A nanobody against a Pseudomonas N-acetyltransferase domain-containing protein

The starting design is a 112-residue nanobody that meets its target, an N-acetyltransferase domain-containing protein from Pseudomonas, with all three CDR loops and part of its framework. All structures and binding effects here come from computation, not experiment.

Target sequence: MLALHTEQLYFRTMVESDWPLFLRLHSEPQTMQFVFGEIAEEQIRKGFDHRLPAWTPQSEHWLCLVVVDKASEQELGVSGFRILSPGHAEVGTLLLPEFQGKGFGTESRRAIIDYAAAIGLESLESTVTDGNIASCKVLEKCGFVFERRVPHAYQIGDQWFDDLIYQLRLT

Starting nanobody: EVQLVESGGGLVQAGGSLRLSCVASGINVGRSKIAWYRQPPGNERDWVATIDDFWINYADSVKGRFTVSRDNAKNTLYLQMNSLEPEDTATYYCWDRYYNIWGQGTLVTVSS

The two are predicted to dock like this:
Amino acid sequence: MLALHTEQLYFRTMVESDWPLFLRLHSEPQTMQFVFGEIAEEQIRKGFDHRLPAWTPQSEHWLCLVVVDKASEQELGVSGFRILSPGHAEVGTLLLPEFQGKGFGTESRRAIIDYAAAIGLESLESTVTDGNIASCKVLEKCGFVFERRVPHAYQIGDQWFDDLIYQLRLT
Amino acid sequence: EVQLVESGGGLVQAGGSLRLSCVASGINVGRSKIAWYRQPPGNERDWVATIDDFWINYADSVKGRFTVSRDNAKNTLYLQMNSLEPEDTATYYCWDRYYNIWGQGTLVTVSS
Repeated sequence: MLALHTEQLYFRTMVESDWPLFLRLHSEPQTMQFVFGEIAEEQIRKGFDHRLPAWTPQSEHWLCLVVVDKASEQELGVSGFRILSPGHAEVGTLLLPEFQGKGFGTESRRAIIDYAAAIGLESLESTVTDGNIASCKVLEKCGFVFERRVPHAYQIGDQWFDDLIYQLRLT
Repeated sequence: EVQLVESGGGLVQAGGSLRLSCVASGINVGRSKIAWYRQPPGNERDWVATIDDFWINYADSVKGRFTVSRDNAKNTLYLQMNSLEPEDTATYYCWDRYYNIWGQGTLVTVSS
């Protein structure tokens, strides 16, 4: 059993009954405006199912943890990472709109970083769509450093979007 | 030692189909964010499609005609191109975002 806590949060593995939360996180326009735009529910379900098997450092799927507020027992979103290569992972966090901008993103990210370090990862990466100032600030508060821009990473309608890649060394 | 190798390009009549392959070594396509780009003759390199985990996104110009898929057992990414038009003539590249590594490209020529 995963024992991951912060001052205000605890984290648990995602289970089948978390489907409504996962669906909402990936269907909310405010949450998804800087990720992929609209995603068909069938694709969201495949992503959900892919994350349900028990995770180990050898897993190819995301470690996907439900972020829970200790005081209210409200489920705020998901956070975790996937191993890209030995010692290196990509981190990601999605919070429901009503819980954004309240410090939960930063607190959650710090917990994920501490866990990644504890299991021996050497570095982390995170991708943010250019213009997502809030996510960039969370990364900077957590010690991530801008590495590079990926021009024209996505197109939604007639608008092109760049991705920003941030890196963090763990020591 | 990270490599991406594209293949499957060639000459095809307008309205035809081709399937491109991108074989990876030194990285795991199931864990990667990989994109297809294309460079038309004399032009800048344009984004075509990206696959990240279960998410697939396409440029508007190719939606409905091109399909990206992945075979993790073969460590290979595919681009199925249907209803090809002369404007699809380009060198097609796969690109791994994490390693910032490009393949050598494979040329697709669509004749009218």

Numbering is sequential along each chain and follows no antibody scheme. CDR1 lies against the target loop around Glu60, CDR2 reaches a helical region and the target's Arg82, and CDR3 rests on the target's strands. The binder's framework Trp47 sits against target residues Ala153 to Gln155 and Trp160. This design is the first parent sequence, and a variant replaces the parent only by improving on it.

The first variant is S32G/D53R. The binder's Ser32 grazes target Arg82, and its Asp53 forms a salt bridge with target Arg51. Introduced together, the mutations give a severely compromised predicted affinity, with no reliable pose. Setting a positive charge opposite an arginine is a plausible cause, though the glycine may also loosen CDR1.

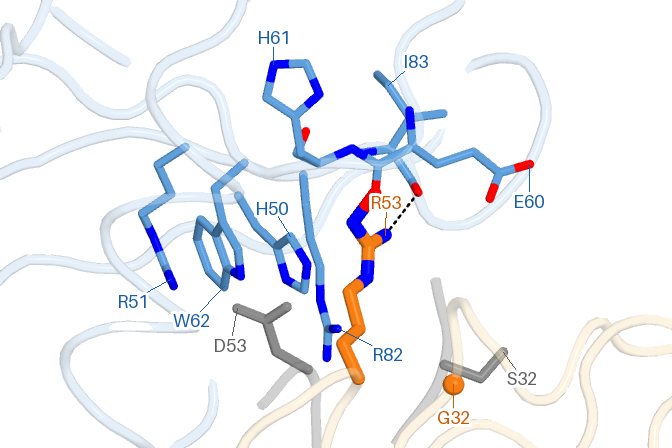
S32G/D53R near target Arg51 and Arg82, with old side chains gray, new ones orange and target residues blue. Dashes in these pictures mark polar contacts in a single prediction; the text counts only contacts that most of the models share.

W55M replaces a CDR2 tryptophan lying against target His26, Phe36 and Ile39. Given this mutation, the binder is expected to bind about as well as before. Methionine keeps the contacts with Phe36 and Ile39 but not His26, which suggests that a flexible hydrophobic chain can do much of the ring's job.

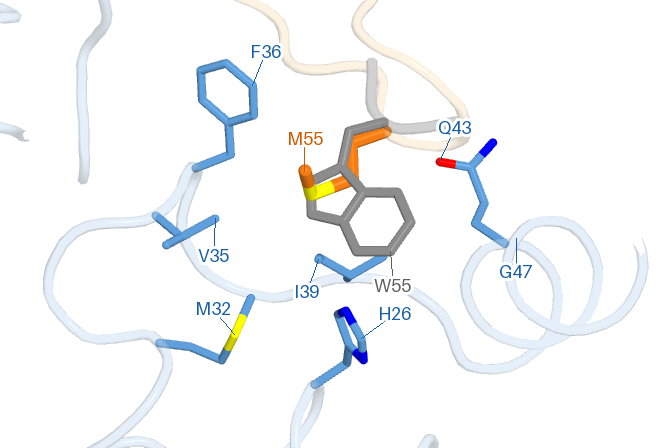
W55M beside target His26, Phe36 and Ile39.

R31Q/D52G alters the binder's Arg31, which hydrogen-bonds to the backbone of target Gln58 and leans on Glu60, and its Asp52, which pairs with target Arg82. Here predicted binding worsens sharply. The nanobody cannot be placed with confidence, and the loss of either polar interaction could be responsible.

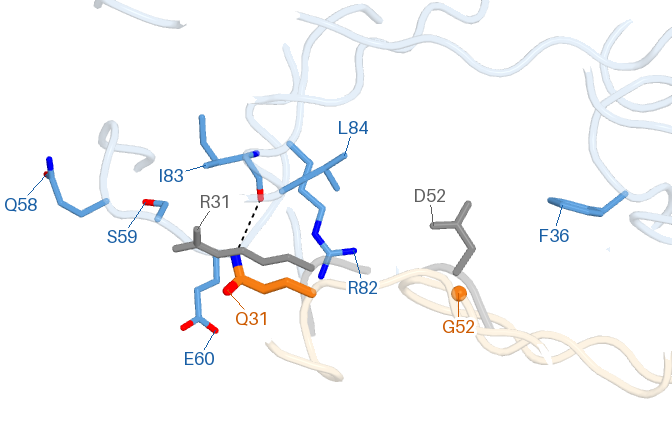
R31Q/D52G with target Gln58, Glu60 and Arg82.

K33R/W55F changes the binder's Lys33, only loosely near target Arg82, Glu90, Thr127 and Tyr154, along with Trp55 on its hydrophobic patch. Compared with the parent sequence, it is predicted to preserve affinity. The arginine meets target Phe36, and the phenylalanine covers target His26, Ile39, Gln43 and Ile44. CDR1 loses hydrogen bonds elsewhere, so gains and losses may cancel.

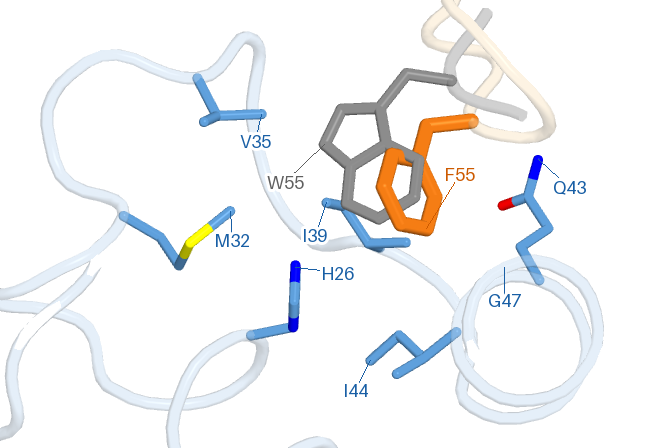
W55F among target His26, Ile39, Gln43 and Ile44.

In N57R/Y98H, the outgoing asparagine skims target Phe36 and Tyr154, while the tyrosine lies against target Leu84, His88 and Glu125, hydrogen-bonding to His88. The pair gives an improved predicted affinity and becomes the parent sequence. The binder's His98 stays against Leu84 and His88 and now hydrogen-bonds to target Ser85 and Glu125, whereas its Arg57 only brushes target Val35. A compact ring that can donate and accept hydrogen bonds seems suited to this site, but neither mutation is tested alone.

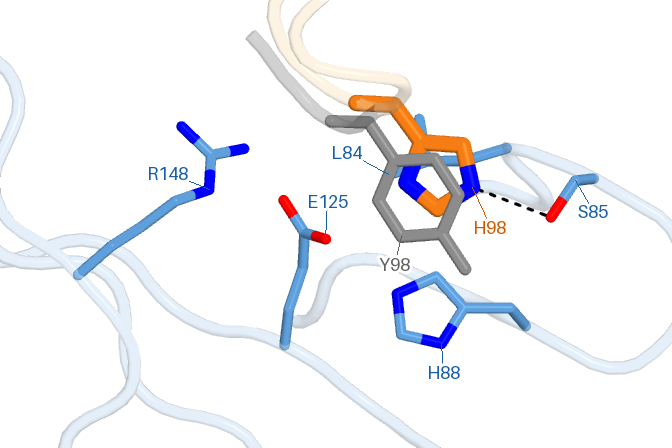
Y98H with target Leu84, Ser85, His88 and Glu125.

R97S/H98Q removes that histidine and the binder's Arg97, which pairs with target Asp163, hydrogen-bonds to Thr127 and rests on Ile165. With these mutations the binder is predicted to bind worse. Serine retains only a main-chain hydrogen bond to target Arg148, and glutamine holds target Leu84 and Ser85 but loses His88 and Glu125. Thinning the contacts of neighbouring CDR3 positions at once may be too much.

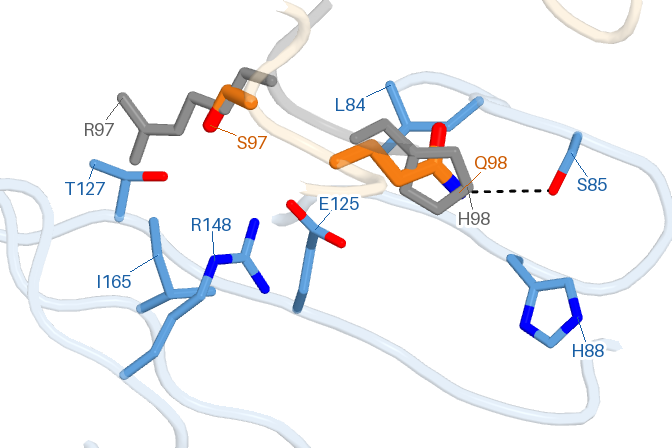
R97S/H98Q near target Ser85, Glu125, Thr127 and Arg148.

D53I/F54W replaces the aspartate paired with target Arg51 and a phenylalanine that, in this parent, lightly touches target Gln43 and Gly47. Modelled binding worsens. Isoleucine meets target His50 and Arg82, and tryptophan spreads over target Lys46, Gly47 and His50, but the added packing apparently does not repay the lost salt bridge.

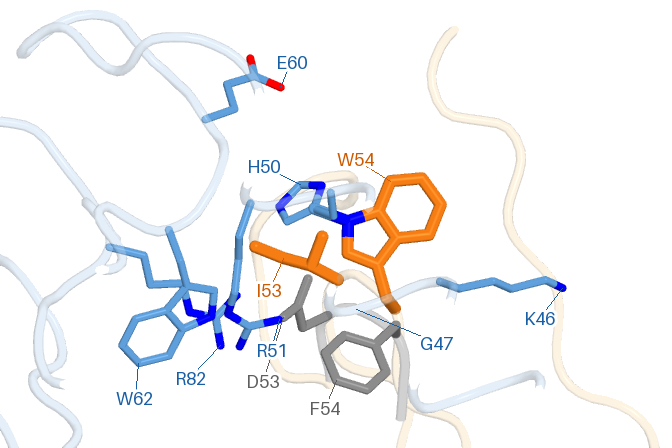
D53I/F54W with target Lys46, His50, Arg51 and Arg82.

R97V removes the CDR3 arginine's reach to target Thr127, Asp163 and Ile165. Relative to the parent sequence, it is predicted to preserve affinity. Valine keeps the main-chain bond to target Arg148, and the binder's Lys33 takes up target Asp163. That handover also occurs in R97S/H98Q, so the difference probably lies in keeping the histidine, or in valine suiting the loop better than serine.

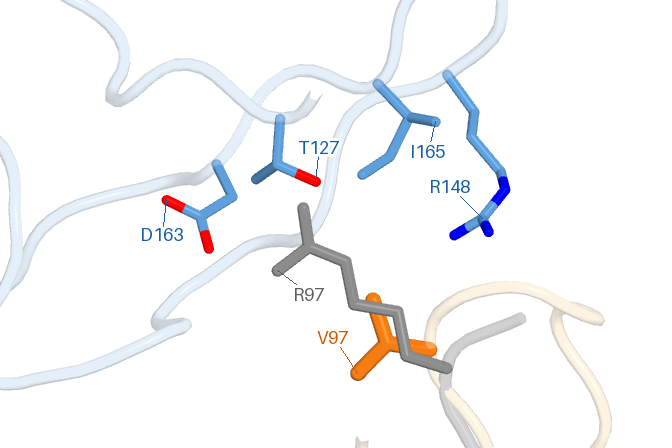
R97V near target Thr127, Arg148, Asp163 and Ile165.

D53I/F54D moves the acid that pairs with target Arg51 one place along CDR2, replacing the ring near target Gly47. The resulting predicted affinity is compromised. The binder's Asp54 does bridge to Arg51, while its Ile53 lies against target His61 and Arg82. It seems to matter which position supplies the charge, although losing the ring may contribute.

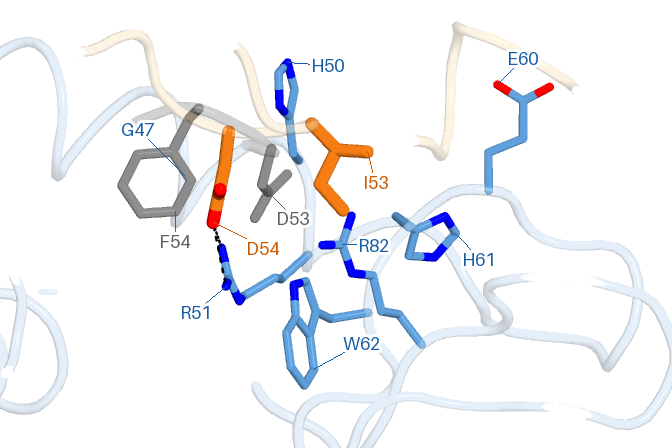
D53I/F54D beside target Gly47, Arg51, His61 and Arg82.

D52S/R57S takes away the aspartate paired with target Arg82 and the arginine brushing target Val35. Given both serines, the binder is expected to bind far worse, and no dependable pose emerges. As R31Q/D52G fares similarly, the shared loss of the binder's Asp52 is the likeliest explanation.

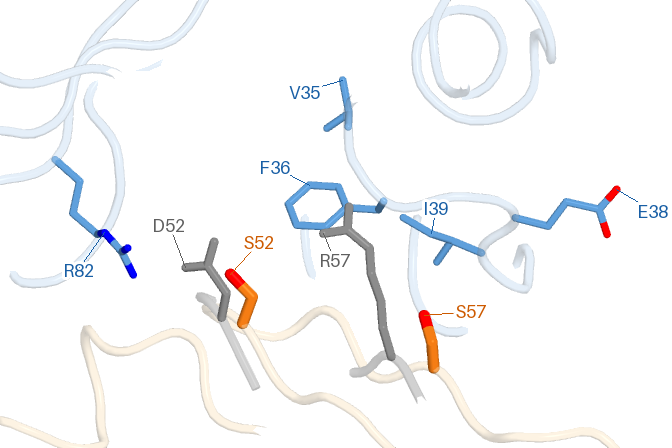
D52S/R57S with target Val35, Phe36 and Arg82.

R31Q/Y99N changes the arginine that contacts target Gln58 and Glu60, and a tyrosine at the edge of target Ser85. In this case computed binding weakens. Glutamine still leans on Glu60 but misses the Gln58 backbone, and asparagine finds no lasting partner. The arginine's reach may be useful, though the two effects cannot be separated.

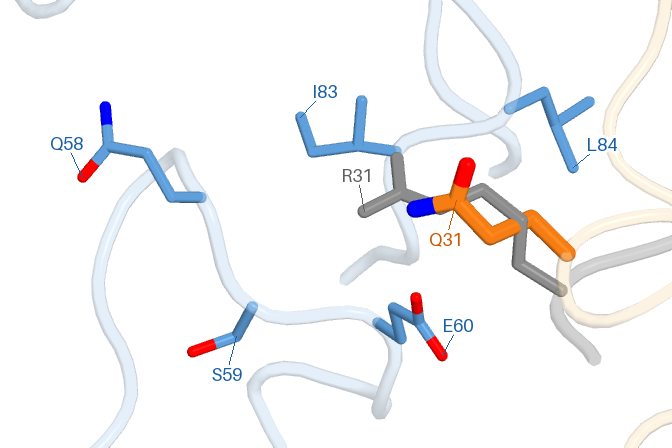
R31Q near target Gln58, Ser59 and Glu60.

G30T/F54W alters two lightly engaged binder residues, Gly30 near target Glu60 and Phe54 near target Gln43 and Gly47. Against the parent sequence, it is predicted to leave affinity about the same. Threonine hydrogen-bonds to Glu60 and tryptophan to target His50, while the binder's Arg97 loses its bond to target Thr127. The new bonds may do little more than replace those to water.

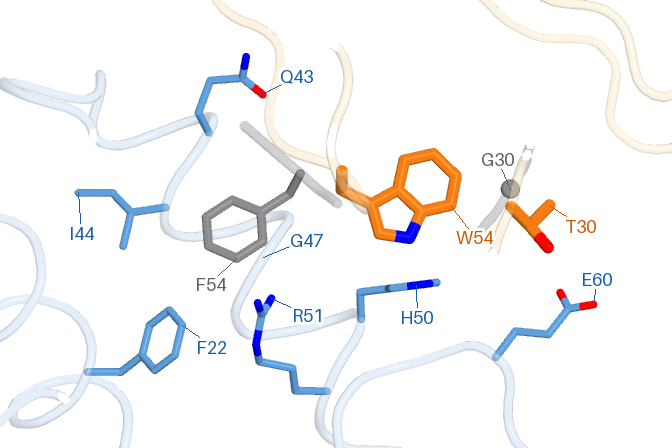
G30T/F54W with target Gly47, His50 and Glu60.

D53K/F54I again replaces the partner of target Arg51 and the ring next to it. These mutations give a greatly reduced predicted affinity and no trustworthy pose. As with D53R, repulsion between like charges is a reasonable inference.

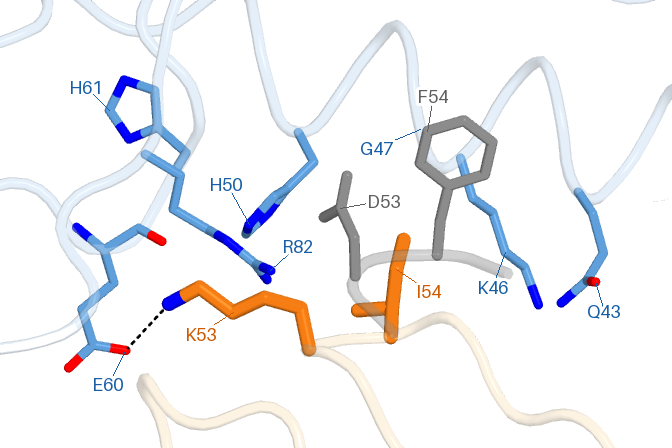
D53K/F54I near target Gly47, His50 and Arg82.

W55F/H98Q changes the tryptophan now against target His26, Ile39 and Ile44, and the histidine bonded to target Ser85 and Glu125. So modified, the binder is expected to bind no differently. Phenylalanine contacts target Ile39 and Gln43, while glutamine keeps target Leu84 and Ser85 and adds a main-chain bond to Arg148. Each seems to retain enough of the old chemistry.

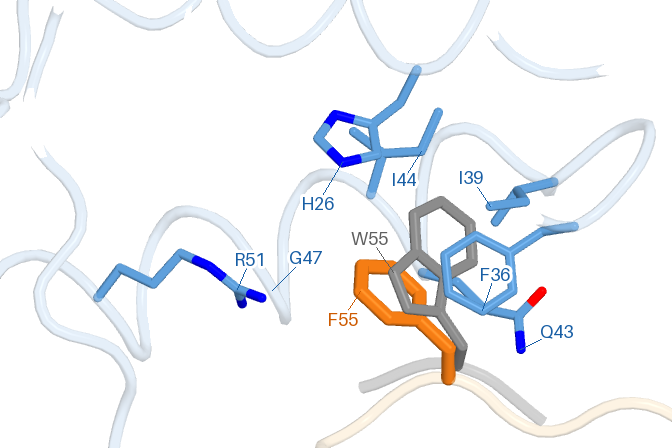
W55F beside target His26, Ile39, Gln43 and Ile44.

A59L enlarges a binder alanine that only just reaches target Gln155. Predicted binding improves, and the mutation joins N57R/Y98H in the parent sequence. Leucine settles against target Gln155 and Trp160, probably burying surface that a methyl group leaves open. Here the gain belongs to a single mutation.

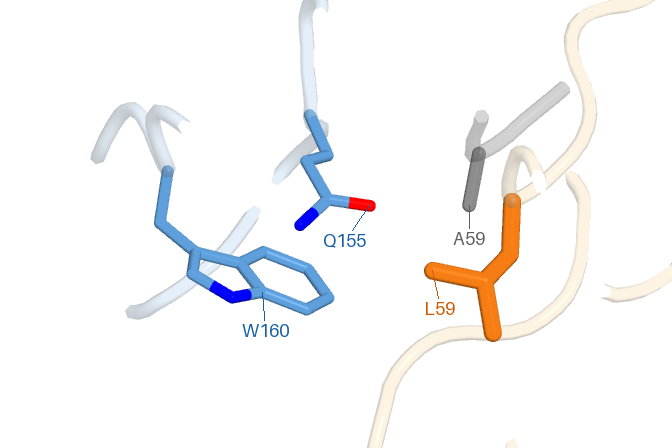
A59L with target Gln155 and Trp160.

K33R/Y99F changes a lysine with no stable target contact in this parent and the tyrosine grazing target Ser85. Compared with the parent sequence, it is predicted to enhance affinity, and both mutations are kept. The binder's Arg33 forms a salt bridge with target Asp163, while its Phe99 stays peripheral. The bridge is an attractive explanation, but K33R brings no gain alongside W55F in the earlier background, so context or Y99F may matter.

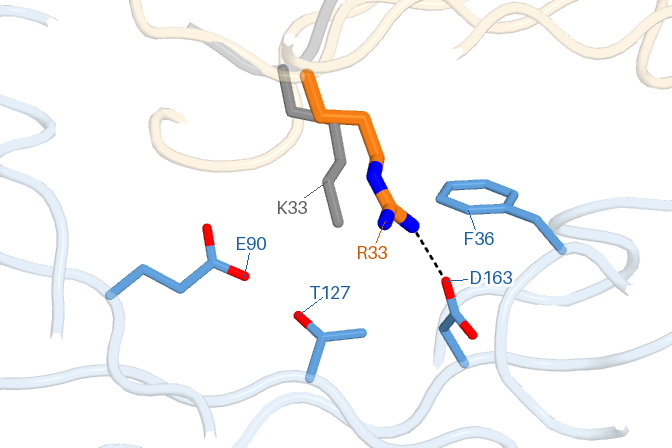
K33R near target Phe36, Glu90, Thr127 and Asp163.

G30F/N100Y replaces a glycine with no steady partner and an asparagine resting on target Arg148. Together they give a lower predicted affinity. Phenylalanine scarcely reaches target Glu60, and tyrosine keeps the existing contact. The binder's Arg97 trades target Glu125 for Asp163, and its Trp47 loses packing against target Ala153, so the extra bulk may disturb the fit, though the contacts give no clear cause.

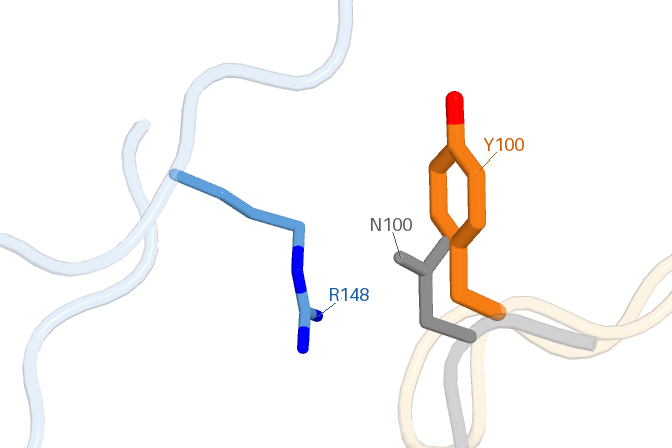
N100Y beside target Arg148.

The best design is therefore K33R/N57R/A59L/Y98H/Y99F. It has a confidently modelled interface and is predicted to bind far better than the start.

Final nanobody: EVQLVESGGGLVQAGGSLRLSCVASGINVGRSRIAWYRQPPGNERDWVATIDDFWIRYLDSVKGRFTVSRDNAKNTLYLQMNSLEPEDTATYYCWDRHFNIWGQGTLVTVSS

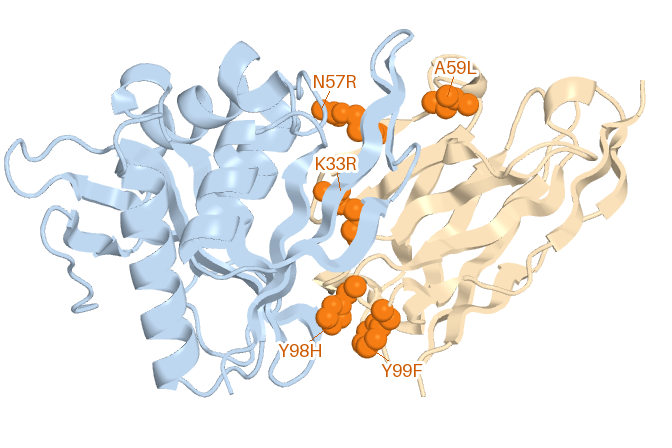
The final complex, with the target pale blue, the binder pale orange and side chains that differ from the start as orange spheres.

The predictions favor a binder with aspartates at positions 52 and 53, facing target Arg82 and Arg51. Every variant lacking either fares worse, although each carries a second mutation. Around them, the models favor hydrophobic packing: binder Leu59 alongside Trp47 against target Gln155 and Trp160, and a sizeable nonpolar side chain at binder position 55 over target Ile39. They also support a compact hydrogen-bonding residue at binder position 98, near target Ser85 and Glu125, and more tentatively arginines at 31 and 33, reaching the target's Gln58 backbone and Asp163.

Binder position 97 can give up its arginine for valine, and extra bulk at 30, 54 or 100 brings no predicted gain in the combinations tried. The changes to avoid are removing either CDR2 aspartate, placing a positive charge at 53, and stripping side-chain contacts from 97 and 98 together.